# Mutations in a nanobody directed at a CoA-binding domain protein

The starting design was a 118-residue nanobody (VHH) modelled against a CoA-binding domain-containing protein from Bacteroidota.

Target sequence: MSDKKKTVVLGASPNPDRYSFLAVNKLTAHGHPVVAIGKKAAQIGNIPISTDHPSQEDVDTVTLYMNPGNQKEYYDYIMNLHPKRIIFNPGTENDELAKMAGEKGIDTLEACTLVLLSTGQY

Starting design: EVQLVESGGGLVQPGGSLRLSCAASGYTVSSYFMGWYRQAPGKGREFVAAIYRNGSTEYADSVKGRFTISRDNSKNTVYLQMNSLRAEDTAVYYCAAMNFGDDGYAYWGQGTQVTVSS

Co-folded model of the target and the binder:
């Protein structure tokens, strides 16, 4: 039985040249439920990009596609989602957020989501 | 002005070994993500190996146990040790430095040809 991991993609972009666009598509292709959140309301296939902070239940993973400075406005949102893990894609590493997550029992991982998906390690 | 220069490719027999090097400038290999990708003729570019800023590594299943990614911070260089080479490893191998933030980017080297043939 395949383990499906509900994933919130923070920093989603409708630009197909962006890695967050590829990540939403690849997560969806692997059968993971995806919530995409970004700065521009749009669509990635059938997945809408929300510009608000919609509440979500049973979030397994938050994967970050935004610089550490831009993560600050999402700290409370991420903590309220209480995911099992946060993935810091390369270039998004944030020691402050990782420390906050650890204090709340949220696992953190510095890894590339696209690589994890392609290697079966997601 | 990131620059990545691959070297170490060549012609090798099945079962042989090669060590690829990727010399980086304008980019500190120990601070960010470094990866190796490859592209065989008529195919898309595929992931081979990565090393993260914390030193952990990932490998494609097709190369696990045969290939090892490493880095030498004093030379600002990433390596791919390729052992037990097979015909299906024939490809152009690309070094990549990637950032996945808001203005995410990828820098690619020019590639180095690896040909595994008897």
């Amino acid at each position: 039985m395949s383990d499906k991991k509900k994933t919130v993609v923070l920093g989603a972009s409708p630009n197909p040249d962006r890695y967050s666009f590829l990540a939403v598509n690849k997560l969806t292709a692997h059968g993971h439920p995806v919530v995409a959140i970004g700065k521009k309301a749009a669509q990635i296939g059938n997945i809408p990009i929300s510009t608000d902070h919609p509440s979500q239940e049973d979030v397994d993973t938050v994967t970050l596609y935004m610089n550490p400075g831009n993560q600050k406005e999402y700290y409370d949102y991420i903590m309220n989602l209480h995911p099992k893990r946060i993935i810091f894609n390369p270039g998004t590493e944030n020691d402050e957020l990782a420390k906050m997550a650890g204090e709340k029992g949220i696992d953190t991982l510095e890894a590339c989501t696209l690589v994890l998906l392609s290697t079966g390690q997601y | 002005e990131v620059q990545l220069v691959e070297s170490g490719g060549g012609l090798v027999q099945p079962g042989g070994s090669l060590r690829l090097s990727c010399a980086a400038s304008g980019y500190t290999v120990s601070s960010y993500f470094m990866g190796w990708y490859r592209q065989a003729p008529g195919k898309g570019r595929e992931f081979v190996a990565a090393i993260y800023r914390n030193g952990s590594t990932e490998y494609a299943d097709s190369v696990k146990g045969r290939f090892t990614i490493s880095r030498d911070n004093s030379k600002n260089t990433v390596y791919l040790q390729m052992n037990s080479l097979r015909a299906e490893d024939t490809a152009v191998y690309y070094c990549a430095a990637m950032n996945f933030g808001d203005d995410g980017y990828a820098y690619w080297g020019q590639g180095t040809q690896v040909t595994v043939s008897s």

All structures and binding outcomes came from computation, not measurement. Numbering is sequential along each chain and follows no antibody scheme.

In the binder's CDR3, F100 lay among target residues Y19, Y65, N89, P90 and C112, while D102 hydrogen-bonded to target R18, N67 and N70. In CDR2, R53 formed salt bridges with target D95 and E110, and Y52 rested against target P90, A111 and C112. Binder F33, F47 and E58 met the target's helical residue V115. This design was the first template, meaning the best design so far, from which each mutant was made.

## R to F at position 53

The predicted effect of R to F at position 53, judged against the template, was a large reduction in binding. Arginine had lain against target E93 and paired with target D95 and E110. The mutant could not be placed reliably, plausibly because phenylalanine offered this acidic patch neither charge nor hydrogen bonds.

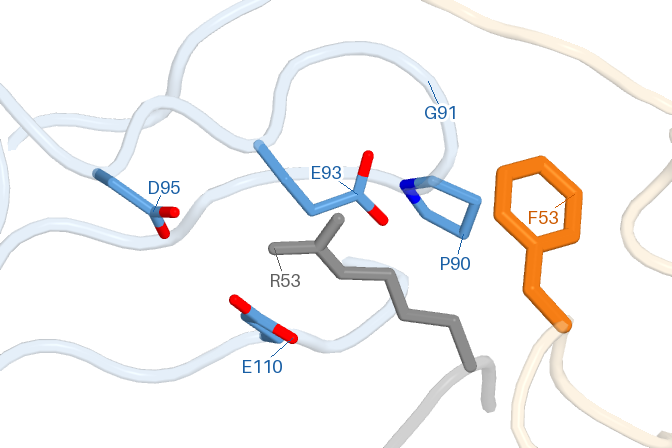
R to F at position 53, with the old side chain gray, the new one orange and target residues, including E93, D95 and E110, blue. The close-ups each come from a single predicted structure, whose polar contacts are dashed; the discussion ignores those that don't recur across predictions.

## F to M at position 100

F to M at position 100 strengthened predicted binding. Methionine kept the contacts with target Y19, Y65, N89, P90 and C112, including the backbone hydrogen bond to P90. Elsewhere, binder Y52 traded target P90 for E110, which binder N54 also engaged. A flexible hydrophobic chain may have fitted the pocket in a way that let CDR2 settle closer. This mutant became the template.

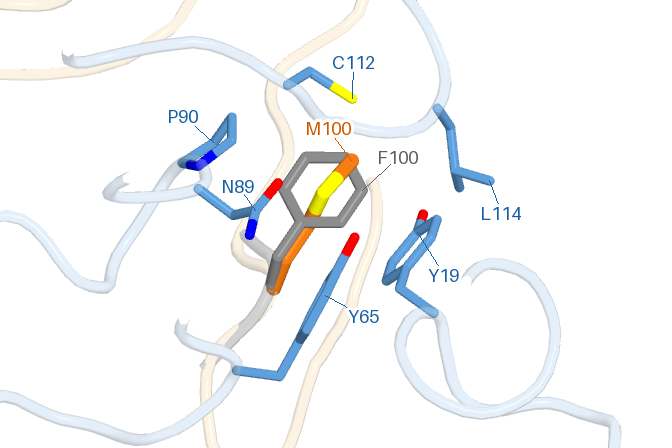
F to M at position 100, among target Y19, Y65, N89, P90 and C112.

## E to D at position 58, D to F at 102, Y to R at 105

Carrying E to D at position 58, D to F at 102 and Y to R at 105, the binder was greatly impaired in predicted binding. D58 stayed against target V115 and added a hydrogen bond to target Q121, and R105, like the tyrosine, only grazed target Y19. F102 touched target N67 but lost the aspartate's hydrogen bonds to target N67 and N70. That loss was a plausible cause, although no mutation was isolated.

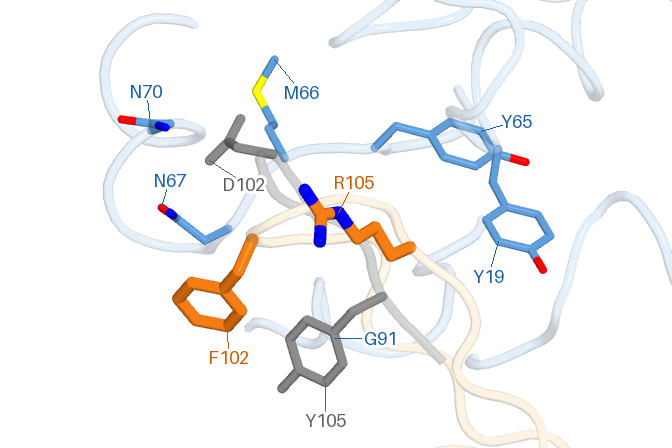
D to F at position 102 and Y to R at 105, with target Y19, M66, N67 and N70.

## M to L at position 98, Y to Q at 105, A to D at 106

After M to L at position 98, Y to Q at 105 and A to D at 106, computed binding was better than the template's. L98 remained at the edge of target Y19 and P90, and Q105 made no lasting contact. Where alanine had only brushed target Y19, D106 lay against it and formed a hydrogen bond, a natural pairing for carboxylate and tyrosine. Binder F47 left target T119, and binder D102 lost some contact with target N67. The gain could not be apportioned from this mutant, and all three mutations were carried forward.

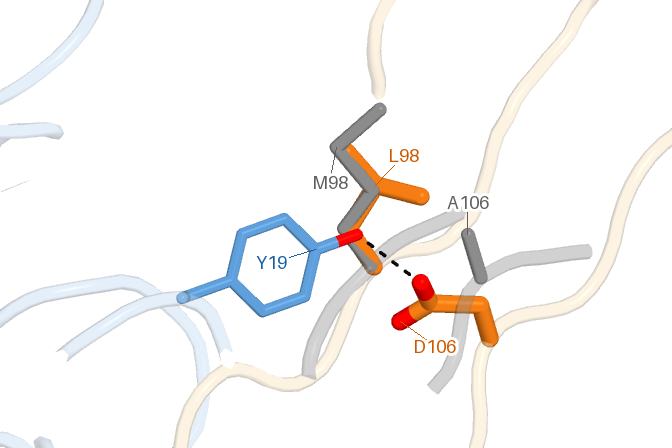
M to L at position 98 and A to D at 106, with target Y19.

## Y to N at position 32

The modelled effect of Y to N at position 32 was an improvement in binding over the template. Neither the aromatic ring nor the smaller amide at this CDR1 position held a steady contact with the target, so the contacts did not explain the gain. N32 joined the template.

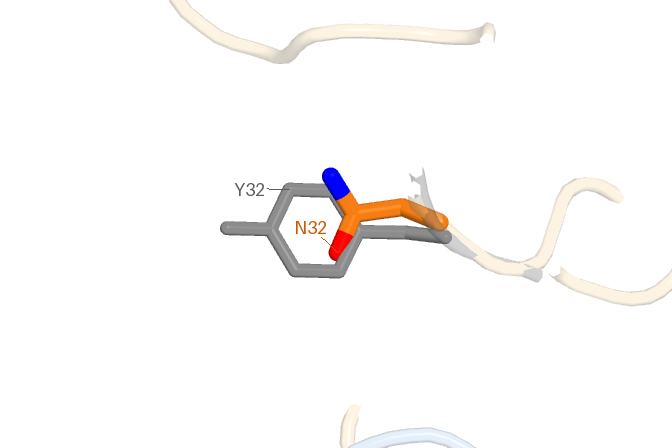
Y to N at position 32, with no target residue near enough to be drawn.

## M to I at position 100, G to Y at 101, D to H at 106

Together, M to I at position 100, G to Y at 101 and D to H at 106 sharply weakened predicted binding. I100 touched only target G91, giving up the pocket and the backbone bond to target P90. Y101 lost glycine's backbone hydrogen bond to target R18, and H106 stayed against target Y19 without bonding to it. Binder Y52 and N54 also left target E110. A β-branched residue beside a bulky one may have distorted CDR3, but the separate effects were unresolved.

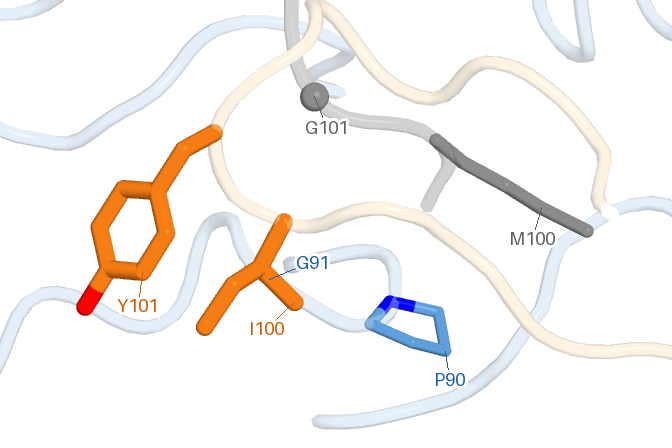
M to I at position 100 and G to Y at 101, near target P90 and G91, with the old binder laid onto the new pose.

## D to W at position 102, D to E at 103, G to D at 104

With D to W at position 102, D to E at 103 and G to D at 104, the binder was expected to bind far less well than the template. D102 had touched target M66 and hydrogen-bonded, through backbone and side chain, to target R18, Y65, N67 and N70. Tryptophan merely skimmed N67. Position 103 lost its bond to target N67, and position 104 remained marginal. This polar loop probably suited a small hydrogen-bond acceptor better than a large ring, though the neighbouring mutations may have contributed.

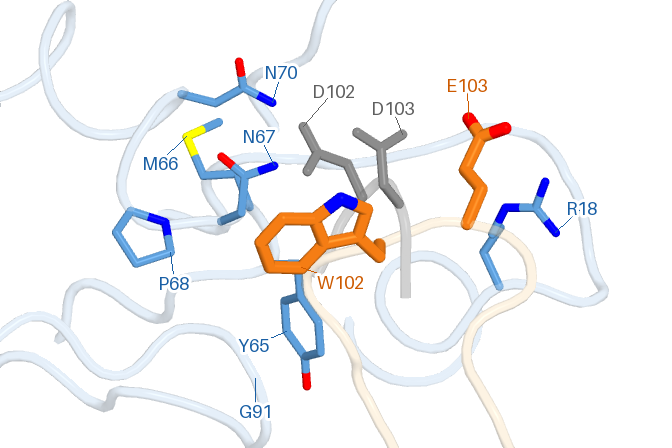
D to W at position 102 and D to E at 103, with target R18, Y65, M66, N67 and N70.

## L to M at position 98

Predicted binding after L to M at position 98, a return to the starting residue, was far worse than the template's. Leucine had scarcely reached target Y19 and P90, whereas methionine pressed against both and against target Y65. The pose shifted: binder F33 and Y37 gained contacts, but R53 lost its salt bridge to target D95, and Y52 left target E110. The longer chain may have levered CDR2 out of place. This reversion isolated a benefit of leucine, at least in this template.

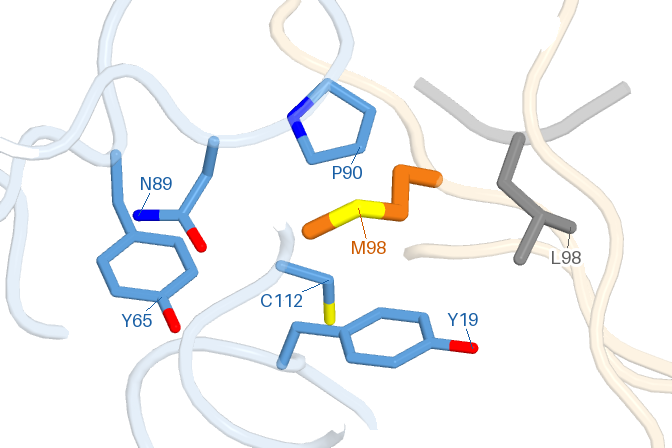
L to M at position 98, with target Y19, Y65 and P90.

## Y to F at position 59, G to S at 101, D to E at 106

The combined effect of Y to F at position 59, G to S at 101 and D to E at 106 on predicted binding was neutral. Position 59 stayed peripheral. S101 kept the backbone bond to target R18 and added contact with target M66 and N67, while E106 preserved the hydrogen bond to target Y19. Contacts lost by binder M100 and D102 may have offset the additions. The template was retained.

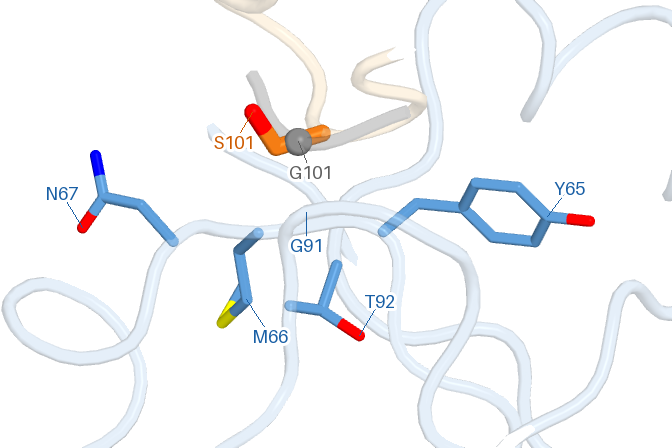
G to S at position 101, with target Y65, M66 and N67.

## F to L at position 33

F to L at position 33, in CDR1, greatly weakened computed binding. Leucine still met target P90, and binder N32 gained contacts with target P90 and G91, but binder Y52 and N54 lost interactions with target E110. Aromatic rings stack well on proline, and leucine may have been a poor substitute for that flat face.

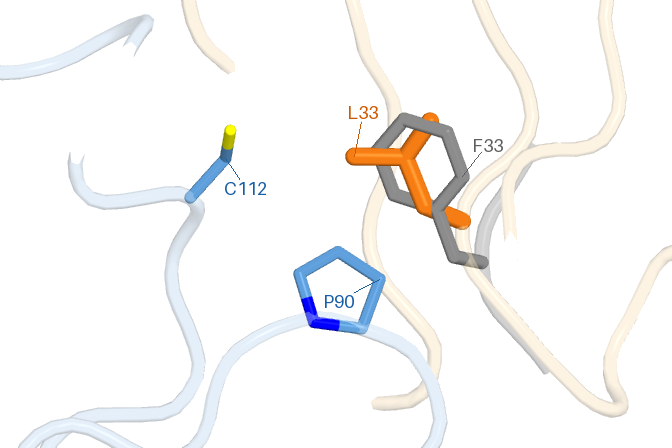
F to L at position 33, with target P90 and C112.

## D to Y at position 103

Carrying D to Y at position 103, the binder was essentially unchanged in predicted binding. Aspartate's hydrogen bond to target N67 disappeared, and tyrosine only brushed target R18. The backbone of binder D102 switched from target R18 to N67, perhaps compensating. The mutation was not adopted.

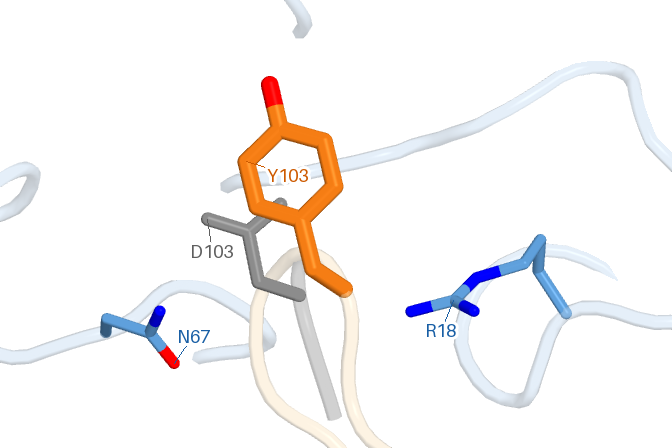
D to Y at position 103, with target R18 and N67.

## R to I at position 53, S to A at 56, D to S at 102

After R to I at position 53, S to A at 56 and D to S at 102, modelled binding was far worse than the template's. No dependable pose emerged. S56 had hardly reached target E110, but the other mutations removed the charge facing target D95 and E110 and the carboxylate facing target N67 and N70. Either loss could have accounted for the result.

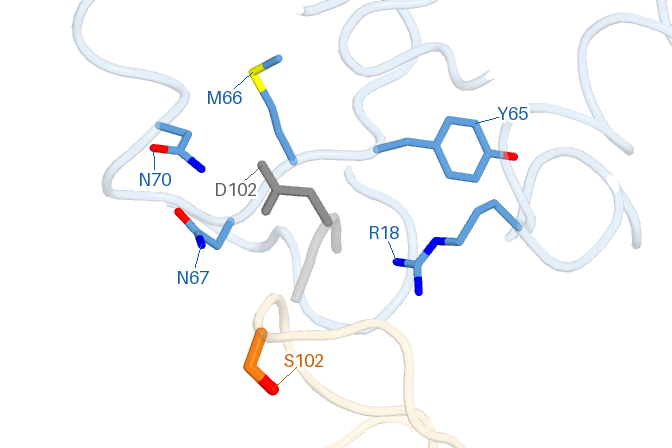
D to S at position 102, near target R18, N67 and N70, with the mutant laid onto the template's pose.

## R to Y at position 53

The effect of R to Y at position 53 was a large drop in predicted binding. The model again found no trustworthy placement. Tyrosine can donate a hydrogen bond, yet it failed as phenylalanine had, suggesting that the target's acidic patch called for arginine's positive charge and reach.

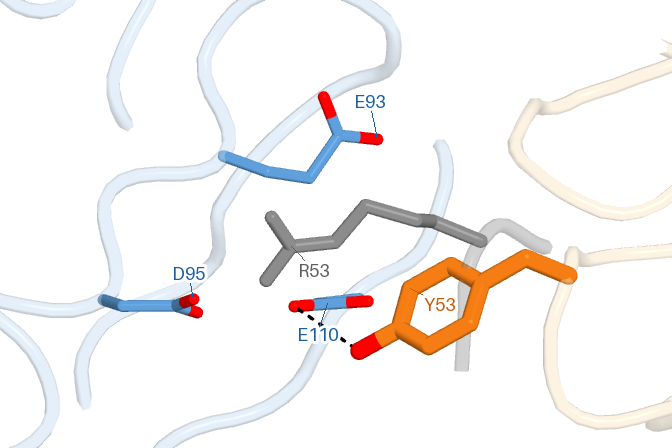
R to Y at position 53, with target E93, D95 and E110.

## D to P at position 106

D to P at position 106 weakened predicted binding. Proline stayed against target Y19 but lacked the hydrogen bond. Binder Y52 and N54 left target E110, although L98 and G104 gained contacts. Consistent with the alanine, histidine and glutamate variants, this suggested a useful bond between a carboxylate and target Y19, though proline's rigidity may also have mattered.

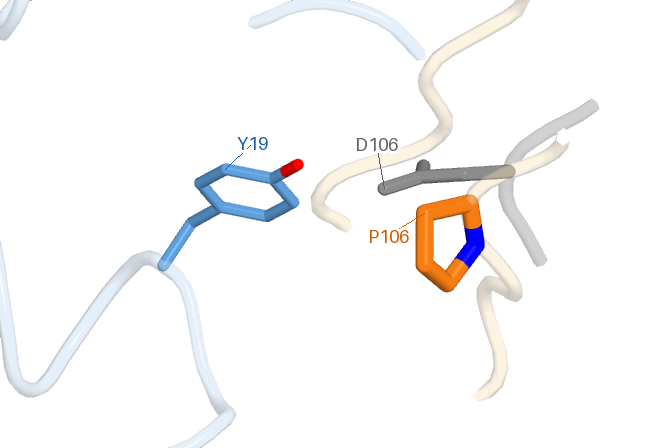
D to P at position 106, with target Y19.

## Y to L at position 52

With Y to L at position 52, the binder was severely impaired in computed binding. Tyrosine had stretched along target E110, A111 and C112 and hydrogen-bonded to the C112 backbone. Leucine reached only A111, and binder N54 also lost hold of target E110. The shorter aliphatic chain apparently could not cover this stretch.

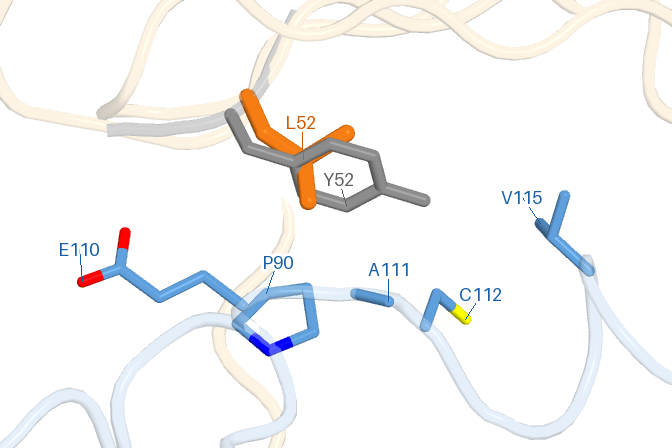
Y to L at position 52, with target E110, A111 and C112.

## F to Y at position 33, E to N at 58, N to G at 99

Predicted binding after F to Y at position 33, E to N at 58 and N to G at 99 was on par with the template's. Y33 kept an aromatic ring on target P90, in keeping with the proposed stacking. N58 stayed against target V115 and added a hydrogen bond to target Q121, while position 99 remained marginal. None of these mutations was carried forward.

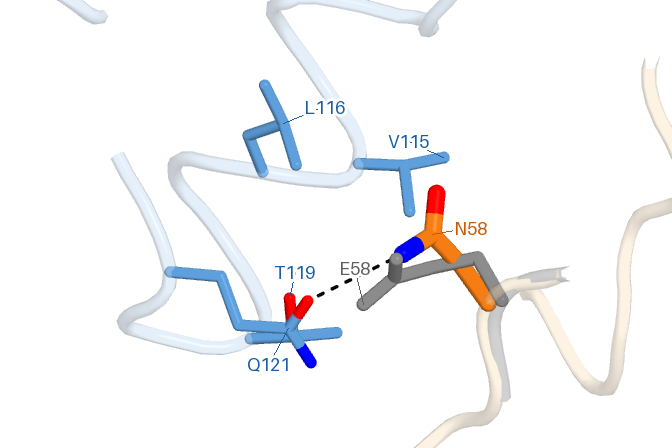
E to N at position 58, with target V115 and Q121.

## E to S at position 58

Judged against the template, E to S at position 58 was neutral for predicted binding. The shorter serine largely withdrew from target V115, and binder Y52 lost its hydrogen bond to target C112. Neither interaction seemed essential, which suggested that Y52 mattered more for its ring. The template kept E58.

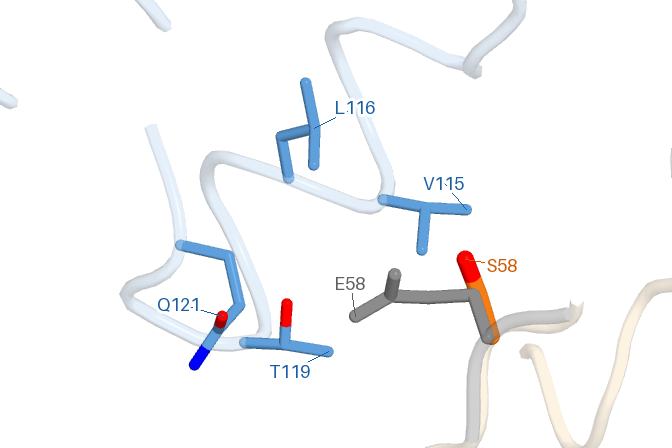
E to S at position 58, with target V115, L116, T119 and Q121.

## N to S at position 54

N to S at position 54 left modelled binding about as it was and was not adopted. Asparagine had touched target E110 and bonded to it through the binder backbone, whereas serine made only glancing contact. Loss of these N54 contacts was therefore unlikely, by itself, to explain the earlier declines.

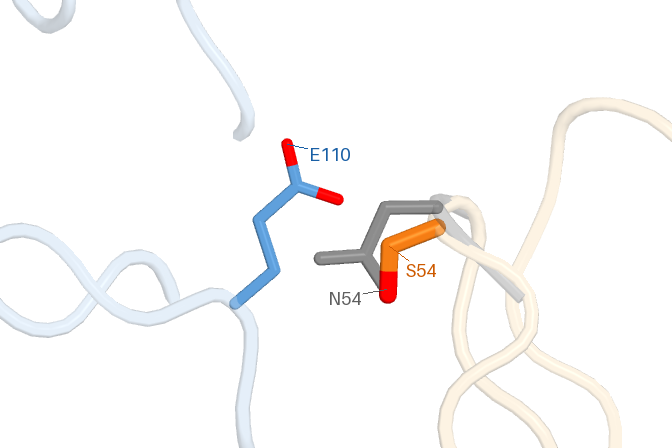
N to S at position 54, with target E110.

## E to H at position 58

Carrying E to H at position 58, the binder roughly matched the template in predicted binding. Histidine kept the contact with target V115 and extended to target L116 without evident benefit. This site beside the helix seemed tolerant of both size and charge, and the template stood.

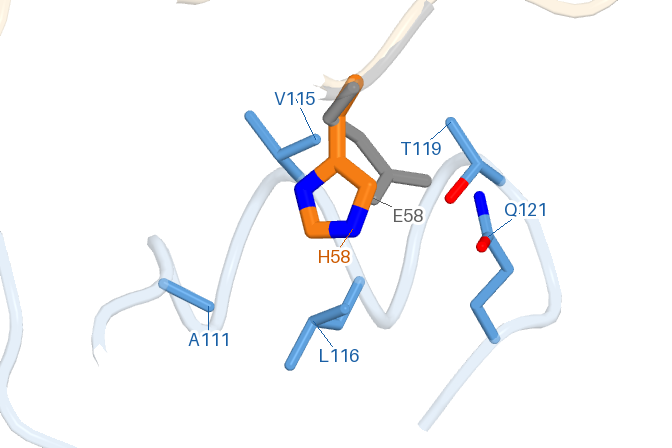
E to H at position 58, with target V115, L116 and Q121.

## The best design

The best design combined Y to N at position 32, M to L at 98, F to M at 100, Y to Q at 105 and A to D at 106. Its predicted binding was far better than the starting design's, and its interface was modelled with confidence.

Final sequence: EVQLVESGGGLVQPGGSLRLSCAASGYTVSSNFMGWYRQAPGKGREFVAAIYRNGSTEYADSVKGRFTISRDNSKNTVYLQMNSLRAEDTAVYYCAALNMGDDGQDYWGQGTQVTVSS

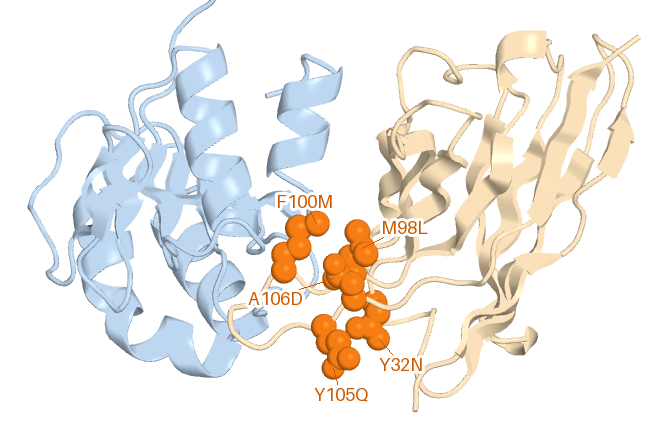
The whole final complex, with the target pale blue, the binder pale orange and the side chains that differ from the start as orange spheres.

## What this target wants from a binder

In CDR2, the predictions favored arginine at position 53 against the target's acidic E93, D95 and E110, and tyrosine at 52 along target E110 to C112. In CDR1, they favored an aromatic ring at 33 on target P90 and, for unexplained reasons, asparagine over tyrosine at 32.

In CDR3, they favored methionine at 100 in the pocket around target Y19, Y65 and P90, leucine at 98, and an acidic side chain at 106 bonded to target Y19. Aspartate at 102 appeared to anchor the binder at target N67 and N70, although it was never mutated alone.

Binder positions 54, 58 and 103 tolerated substitution without predicted gain. The changes to avoid were uncharged residues at 53, leucine at 33 or 52, methionine at 98, proline at 106 and, less certainly, bulky rings at 102. Overall, the predictions favored keeping CDR2 and CDR3 seated together over adding contacts at any one site.